User: The target is a bacterial Activator of Hsp90 ATPase homolog 1-like protein, and the binder is an antibody Fv.

Target sequence: MNQQNYHCSIAADVTPHEAFEAVNHVNEWWAKKIEGSAEKLNDVFTVRFGDTWVAFKIAEFIPDKKVVWQVTDCYLPWLNDKTEWNGTSVAFEISALGDETQVTLTHIGLVPGVECYGMCEAGWNHHFRESFFKLLTEHVGAPE

Starting Fv: VH: QVQLQQSGPELVRPGASVKMSCKASGYSSTILDMHWVKQRPGQALEWIGMINGFQDYTTLNQKFRGKATLNVDKSSNTAYMQLSSLTSEDSAVYYCARKRRKEFYWGQGTTLTVSS VL: DIQMTQSPASLSASVGETVTITCRASENINKYLTWYQQKQGKSPQLLVYNANNLAEGVPSRFSGSGSGTQFSLKINSLQPEDFGGYFCQHYLRFPLTFGGGTKLEVK

A model of the two together, with the target as the first chain:
């Protein structure tokens, strides 16, 4: 089935480098509780929200251009399929938009047919579209 | 350089609404973040808010919630601000300003006079 | 909201003198501070960004300094074109706020 992966784009008056650094400071926009490191290729880190957690490996790391997080394990207790994110990937692509910078988040494997799509779409809209954008424009995000 | 051209002076009655414009032109002029600022004589400048035209995201100063509405027309590369329920305290010069990196580029200002 | 307190509100000086204008922030704003010049009837013109970086085309007699909560704009050897209004602005987070301004007048 050729359903489209979730994606969201934002643009802000920052350099590509500033956007790239902000993506990697995961505790400043997404989750306050981070275990591990998100600083280079093959780094592993886990985000936590109460009983929910997701473990990642950085599978691509192209300075100022791209970061890919591969989901290696997770526990999503609010779903029937508590490991639904396993094997999916979250890609951040950074590009110029004139003198500004565009960042696109694509969650590869998050498609309308999966159990969490509606709730996970709302989650990404909150964490990426709002909190990450706030980090870029106001220097302080709203991680949870 | 980005150039910001604002609409002309407005003379309006109390209780009315007004809509003023700010057209961006020049190299790399696509409206992304547009700020609006109020300046009354003898007073500090007041930031009204910002609109991001890429996301249609607006942030307003709490003082201007219910007073100001910000919009962007992407096809004409023009930002708009509407002020409602006008009183004499709304008489001021209004600037649009675009932040580009660490600099603000200002329009020439729109003078609003509210009189009975 | 972050309050910006600017002093003095007015200042009289002669051509050739050196003057200093200060801004104080109600909380730490790092170096996220801008200085503007505004001539009567004109839009603001950028002088200094990031507290101590001169904007392009601004004469070297202008300088900005400070970080945290205390900031200064210094004008060495005043020229006739330097008389007018000056104000600071922080850009750490929204709402953006401005100093009350300083009117620099010829003595």
């Amino acid at each position: 089935m050729n359903q489209q992966n979730y994606h969201c784009s934002i643009a802000a008056d920052v350099t590509p480098h500033e956007a790239f650094e902000a993506v990697n400071h995961v505790n400043e926009w997404w989750a306050k509780k981070i275990e591990g490191s998100a600083e280079k290729l093959n780094d592993v880190f886990t985000v936590r929200f109460g009983d929910t957690w997701v473990a990642f490996k950085i599978a691509e790391f192209i300075p100022d251009k791209k970061v890919v997080w591969q989901v290696t394990d997770c526990y999503l207790p609010w779903l029937n399929d508590k490991t639904e994110w396993n094997g999916t990937s979250v890609a951040f692509e950074i590009s110029a938009l004139g003198d500004e910078t565009q960042v696109t988040l694509t969650h590869i494997g998050l498609v309308p047919g999966v159990e969490c799509y509606g709730m996970c779409e709302a989650g990404w809209n909150h964490h990426f579209r709002e909190s990450f954008f706030k980090l870029l424009t106001e220097h302080v995000g709203a991680p949870e | 350089q980005v150039q910001l051209q604002q609409s002309g002076p407005e003379l309006v009655r109390p209780g009315a609404s007004v809509k003023m414009s700010c057209k961006a032109s020049g190299y790399s002029s696509t409206i992304l973040d547009m700020h609006w600022v109020k300046q009354r004589p003898g007073q500090a400048l007041e930031w009204i808010g910002m609109i991001n035209g890429f996301q249609d995201y607006t942030t307003l100063n709490q003082k201007f919630r219910g007073k100001a509405t910000l919009n962007v027309d992407k096809s004409s590369n023009t930002a708009y601000m509407q002020l409602s329920s006008l009183t004499s305290e709304d008489s001021a010069v209004y600037y649009c300003a675009r932040k580009r990196r660490k600099e603000f580029y200002w329009g020439q200002g729109t003078t609003l006079t509210v009189s009975s | 909201d972050i309050q910006m307190t600017q002093s003095p509100a007015s200042l009289s000086a002669s051509v050739g003198e050196t003057v200093t204008i200060t801004c104080r922030a109600s909380e730490n704003i790092n170096k996220y501070l801008t200085w503007y010049q505004q001539k009567q009837g004109k839009s603001p013109q950028l002088l200094v960004y990031n507290a101590n970086n001169l904007a392009e085309g601004v004469p070297s007699r202008f300088s900005g300094s400070g970080s945290g909560t205390q900031f200064s704009l210094k004008i060495n050897s005043l020229q006739p074109e330097d008389f007018g209004g000056y104000f600071c602005q922080h850009y750490l987070r929204f709402p953006l706020t401005f100093g009350g301004g300083t009117k620099l007048e010829v003595k």

Where is the site?

Expert: It spans the target's Ser9–Thr15 stretch and nearby Glu18, the acidic Leu97–Gln102 turn, and a helix and loop from Arg129 to Val140. Antibody residues carry HC or LC for heavy or light chain, numbered sequentially along each; unlabelled residues are the target's. All structures and binding effects here are computed rather than measured.

User: What do HC S28F and LC Y32I do?

Expert: HC Ser28 in CDR-H1 has no lasting contact, while LC Tyr32 in CDR-L1 rests against His139. The mutant is predicted to bind more weakly than the start and cannot be placed reliably. Losing the ring beside His139 may contribute.

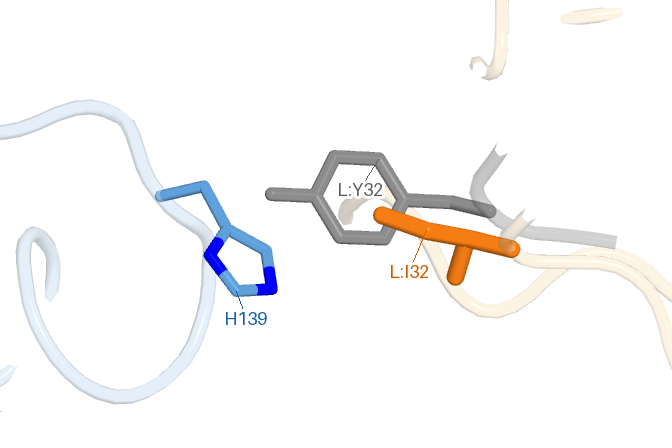
LC Y32I beside His139, with the old side chain gray, the new one orange and target residues blue. The close-ups each come from a single predicted structure, whose polar contacts are dashed; only those that persist from model to model count as bonds in the text.

User: And HC L32R with HC F54R?

Expert: HC Leu32 makes no steady contact, but HC Phe54 in CDR-H2 lies across Ser9, Ile10, Ala11, Leu97 and Gln102. The pair is predicted to impair binding, leaving the pose uncertain. Arginine plausibly suits that largely nonpolar patch poorly.

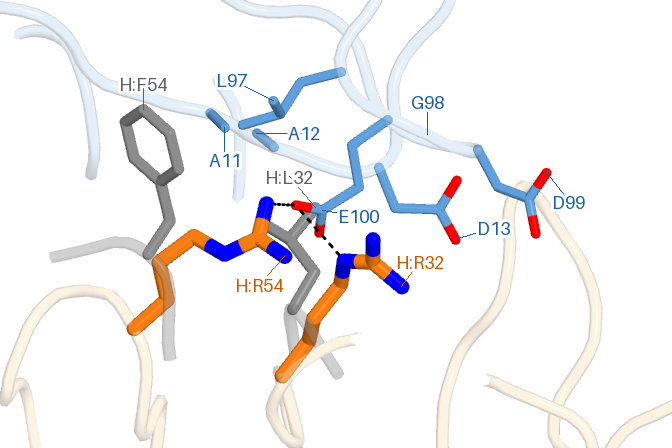
HC F54R and L32R near Ala11–Asp13 and Leu97–Glu100.

User: What about LC Y32G and F94R?

Expert: LC Tyr32 meets His139, and LC Phe94 in CDR-L3 leans on Glu138, hydrogen-bonding to it through its own backbone. This is computed to be unfavorable, with no dependable pose. Removing both rings may cost more than a positive charge near Glu138 repays.

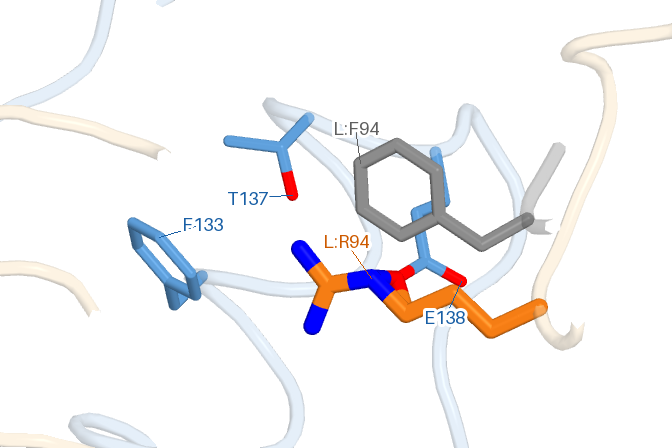
LC F94R with Phe133, Thr137 and Glu138.

User: How do HC D33S and F54W fare?

Expert: HC Asp33 only grazes Asp13, while HC Phe54 covers the patch around Ile10. Together the substitutions are predicted to destabilize the complex. The pose is unresolved, so crowding by the larger tryptophan is only a guess.

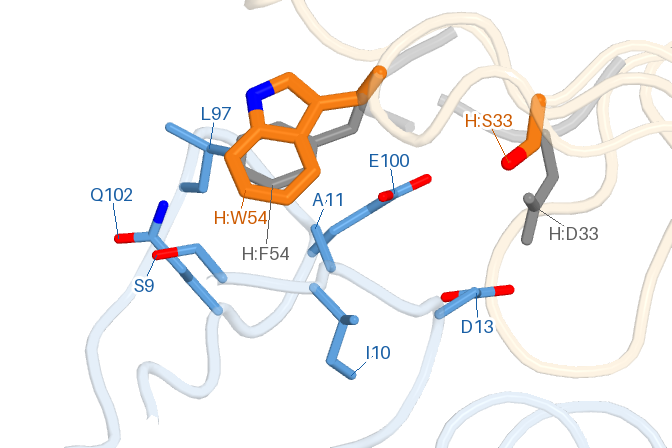
HC F54W and D33S near Ser9–Ala11, Asp13 and Leu97.

User: And HC Q55W with LC Y32H?

Expert: HC Gln55 sits against Ile10 and Phe133, its backbone bonded to Arg129; LC Tyr32 touches His139. Weaker binding is predicted, without a trustworthy pose. Tryptophan may be too bulky between strand and helix, or histidine may replace tyrosine poorly.

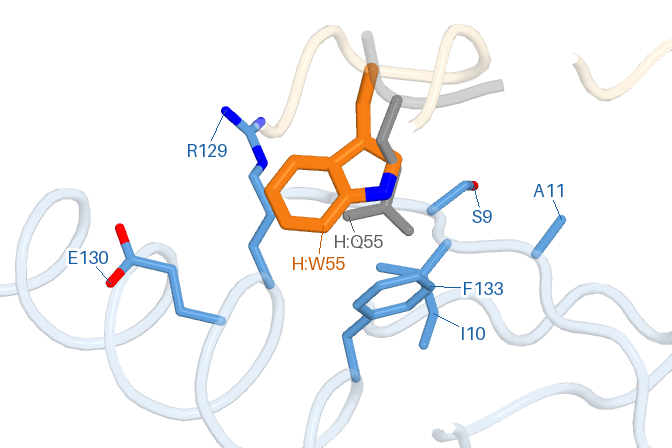
HC Q55W among Ile10, Arg129 and Phe133.

User: What happens with LC Y32R and F94Y?

Expert: The original rings contact His139 and Glu138, respectively. The combination is predicted to be damaging, and its placement is unclear. Arginine removes one ring and tyrosine adds a hydroxyl to the other; either could be responsible.

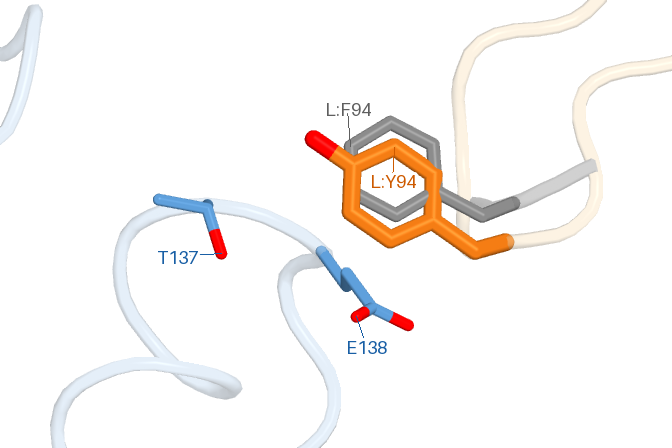
LC F94Y beside Thr137 and Glu138.

User: What about HC R100V and LC L92Y?

Expert: HC Arg100 in CDR-H3 forms a salt bridge with Asp99 and a backbone hydrogen bond to Asp13. LC Leu92 just brushes Glu138 and His139. This mutant is predicted to bind far more tightly and becomes the current lead.

LC Tyr92 lies against His139 and bonds to it through its backbone, while HC Val100 keeps only a packing contact with Asp99. HC Lys102 gains a backbone bond to Asp13 and HC Leu32 reaches Leu97, though HC Arg101 loses its Asp13 salt bridge and its bond to Asp99's backbone. Better coverage of His139 and a resettled CDR-H3 may both help.

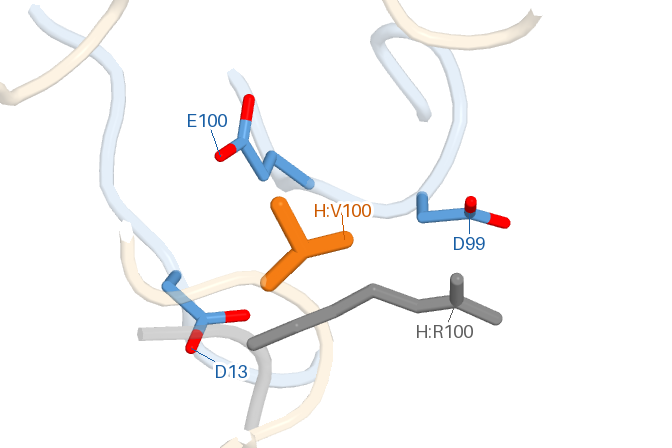
HC R100V with Asp13, Asp99 and Glu100.

User: On that lead, what do HC D33E and E103K do?

Expert: Neither old residue now touches the target consistently. The pair is predicted to improve binding, so both substitutions carry forward.

HC Glu33 skims Asp13, and HC Lys103 makes no steady contact. HC Tyr27 gains a bond to Asp99's backbone and HC Leu32 reaches Ala12, while the HC Arg98–Glu100 salt bridge and some CDR-H3 packing disappear. Added positive charge may suit this acidic surface, but the contacts offer no clear explanation.

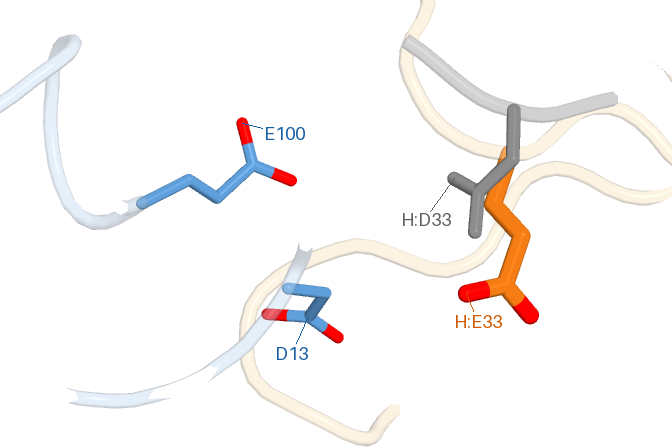
HC D33E near Asp13 and Glu100.

User: And HC L32D with V100I?

Expert: HC Leu32 now nestles among Ala11, Ala12, Leu97 and Glu100; HC Val100 lightly touches Asp13 and Glu100. The change is computed to be strongly unfavorable, so the lead stands.

HC Ile100 meets Asp99, but HC Asp32 and HC Glu33 both sit near the negative Glu100. HC Tyr27 loses its Asp99 bond, and HC Asn52 lets go of Ala11 and Phe133. Trading nonpolar packing for repulsion probably unsettles the heavy chain.

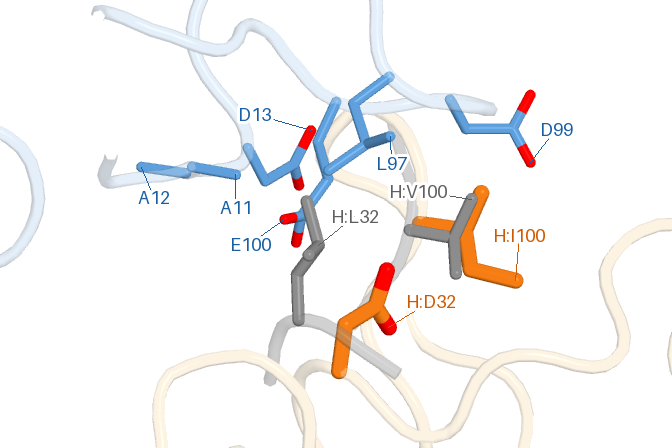
HC L32D and V100I near Ala11–Asp13, Leu97, Asp99 and Glu100.

User: How about HC Q55E and LC Y92F?

Expert: HC Gln55 contacts Ile10 and Phe133 and hydrogen-bonds with Arg129, including its backbone. LC Tyr92 holds His139. The mutant is predicted to bind more weakly than the current lead.

LC Phe92 preserves the His139 contacts, whereas HC Glu55 only skirts Ser9, Ile10 and Arg129. That points toward the glutamate, which cannot donate a hydrogen bond as glutamine's amide can.

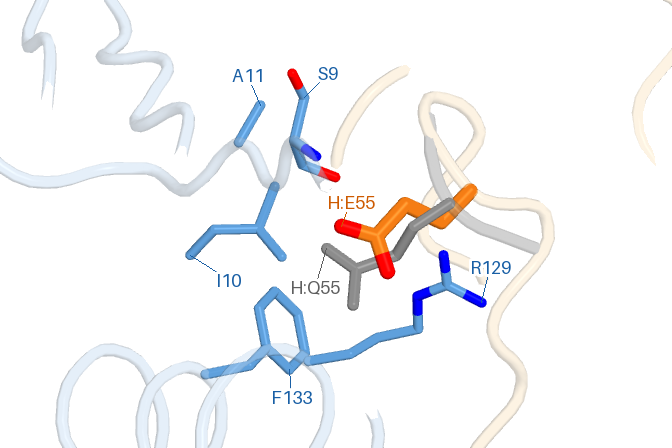
HC Q55E with Ser9, Ile10, Arg129 and Phe133.

User: What do LC Y32S and R93K do?

Expert: LC Tyr32 now hydrogen-bonds to His139 as well as resting on it, and LC Arg93 lies along Glu138. These substitutions are predicted to impair binding severely and are dropped.

LC Lys93 retains the Glu138 contact, but LC Ser32 hardly reaches His139. HC Tyr27 also loses its Asp99 bond, although HC Arg98 regains its salt bridge. The missing tyrosine ring is the likelier cause.

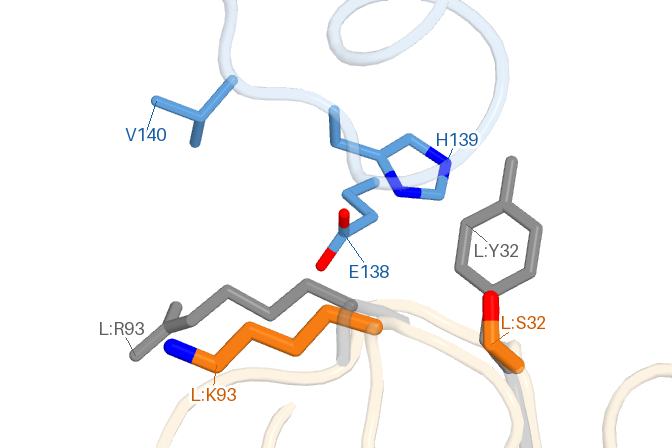
LC R93K and Y32S beside Glu138, His139 and Val140.

User: And HC R101D with LC L96A?

Expert: In the current lead, HC Arg101 makes a salt bridge with Asp99 and a backbone bond to Asp13. LC Leu96 has no lasting target contact. The pair is predicted to be advantageous and becomes the current lead.

HC Asp101 keeps the backbone bond but puts negative charge beside Asp99, as HC Glu33 now does beside Asp13. LC Ala96 stays out of contact. HC Tyr27 gains a bond to Leu97's backbone, and HC Val100 settles against Glu100. The charges don't explain the gain; smaller side chains may let the loops fit better.

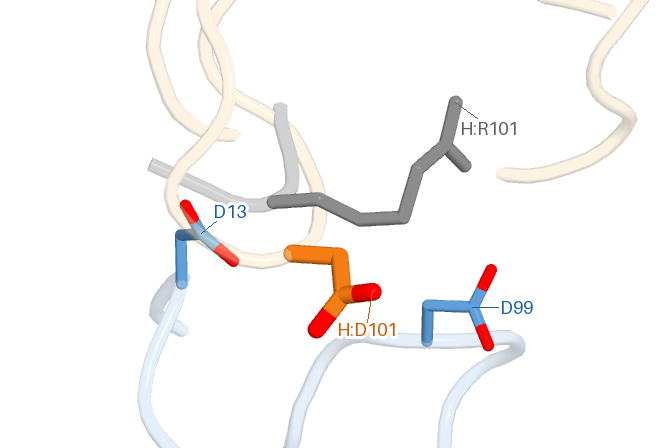
HC R101D with Asp13 and Asp99.

User: What about LC Y92N and R93L?

Expert: LC Tyr92 engages His139, while LC Arg93 bonds to Glu138's backbone and contacts Glu138 and Val140. The change is predicted to destabilize the complex greatly, with no reliable pose, so the lead stays. Losing both a ring and a hydrogen-bond donor plausibly loosens the hold on this loop.

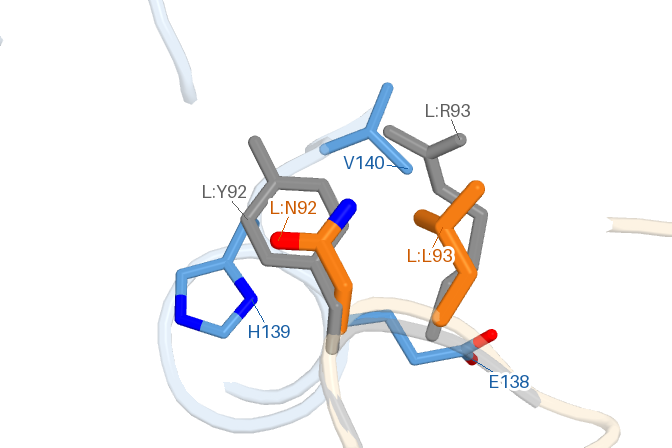
LC R93L and Y92N, overlaid on the earlier design's pose, near Glu138, His139 and Val140.

User: And HC Y27R with Q55L?

Expert: HC Tyr27 hydrogen-bonds to Glu100 and the backbones of Leu97 and Asp99. HC Gln55 touches Ile10 and Phe133 and bonds to Arg129's backbone. Much weaker binding is predicted, and the pose is uncertain. Leucine's side chain cannot hydrogen-bond, and arginine may not reproduce tyrosine's fit.

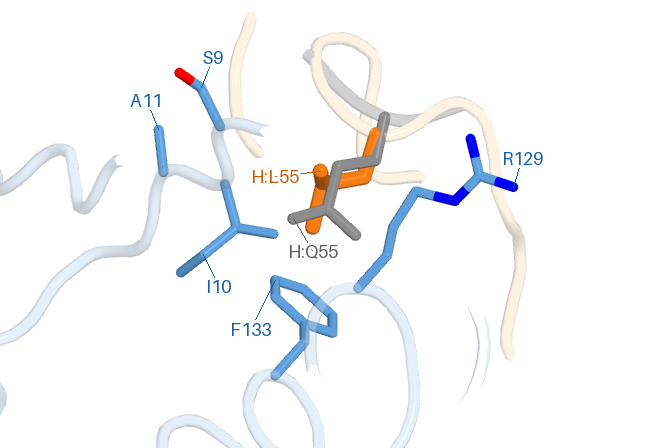
HC Q55L, overlaid on the earlier design's pose, near Ile10, Arg129 and Phe133.

User: Which design is best overall?

Expert: The lead carrying HC D33E, R100V, R101D and E103K with LC L92Y and L96A. It is predicted to bind far more tightly than the start, with a confidently modelled interface.

Final Fv: VH: QVQLQQSGPELVRPGASVKMSCKASGYSSTILEMHWVKQRPGQALEWIGMINGFQDYTTLNQKFRGKATLNVDKSSNTAYMQLSSLTSEDSAVYYCARKVDKKFYWGQGTTLTVSS VL: DIQMTQSPASLSASVGETVTITCRASENINKYLTWYQQKQGKSPQLLVYNANNLAEGVPSRFSGSGSGTQFSLKINSLQPEDFGGYFCQHYYRFPATFGGGTKLEVK

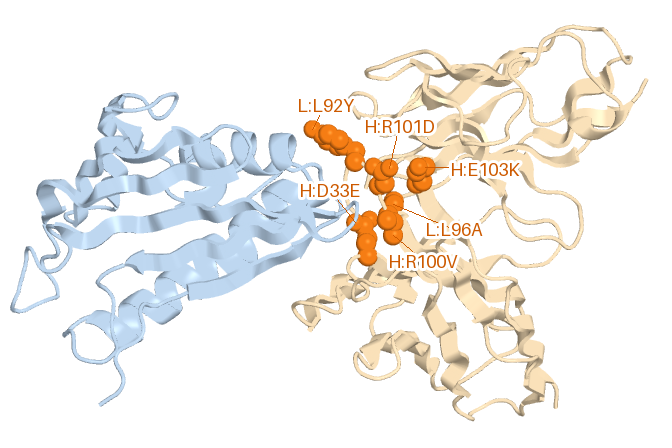
The final complex, with the target pale blue, the binder pale orange and side chains that differ from the start as orange spheres.

User: What does this target want from a binder?

Expert: Substitutions came in pairs, so individual roles remain inferences. The predictions favor aromatic rings at LC Tyr32 and LC Tyr92 around His139, with LC Arg93 and LC Phe94 along Glu138. On the other side, they favor HC Phe54 over Ser9–Ala11, the amides of HC Asn52 and HC Gln55 bonding to target backbone, and HC Tyr57 against Phe133. The acidic turn suits HC Tyr27's hydrogen bonding and nonpolar HC Leu32 and HC Val100.

CDR-H3 holds Asp13 through backbone bonds and HC Lys99, while HC Lys102 pairs with Glu18; salt bridges to Asp99 appear dispensable. The predictions argue against charge at HC position 32, replacing HC Phe54 or HC Gln55, and stripping the light chain's rings from the His139 loop.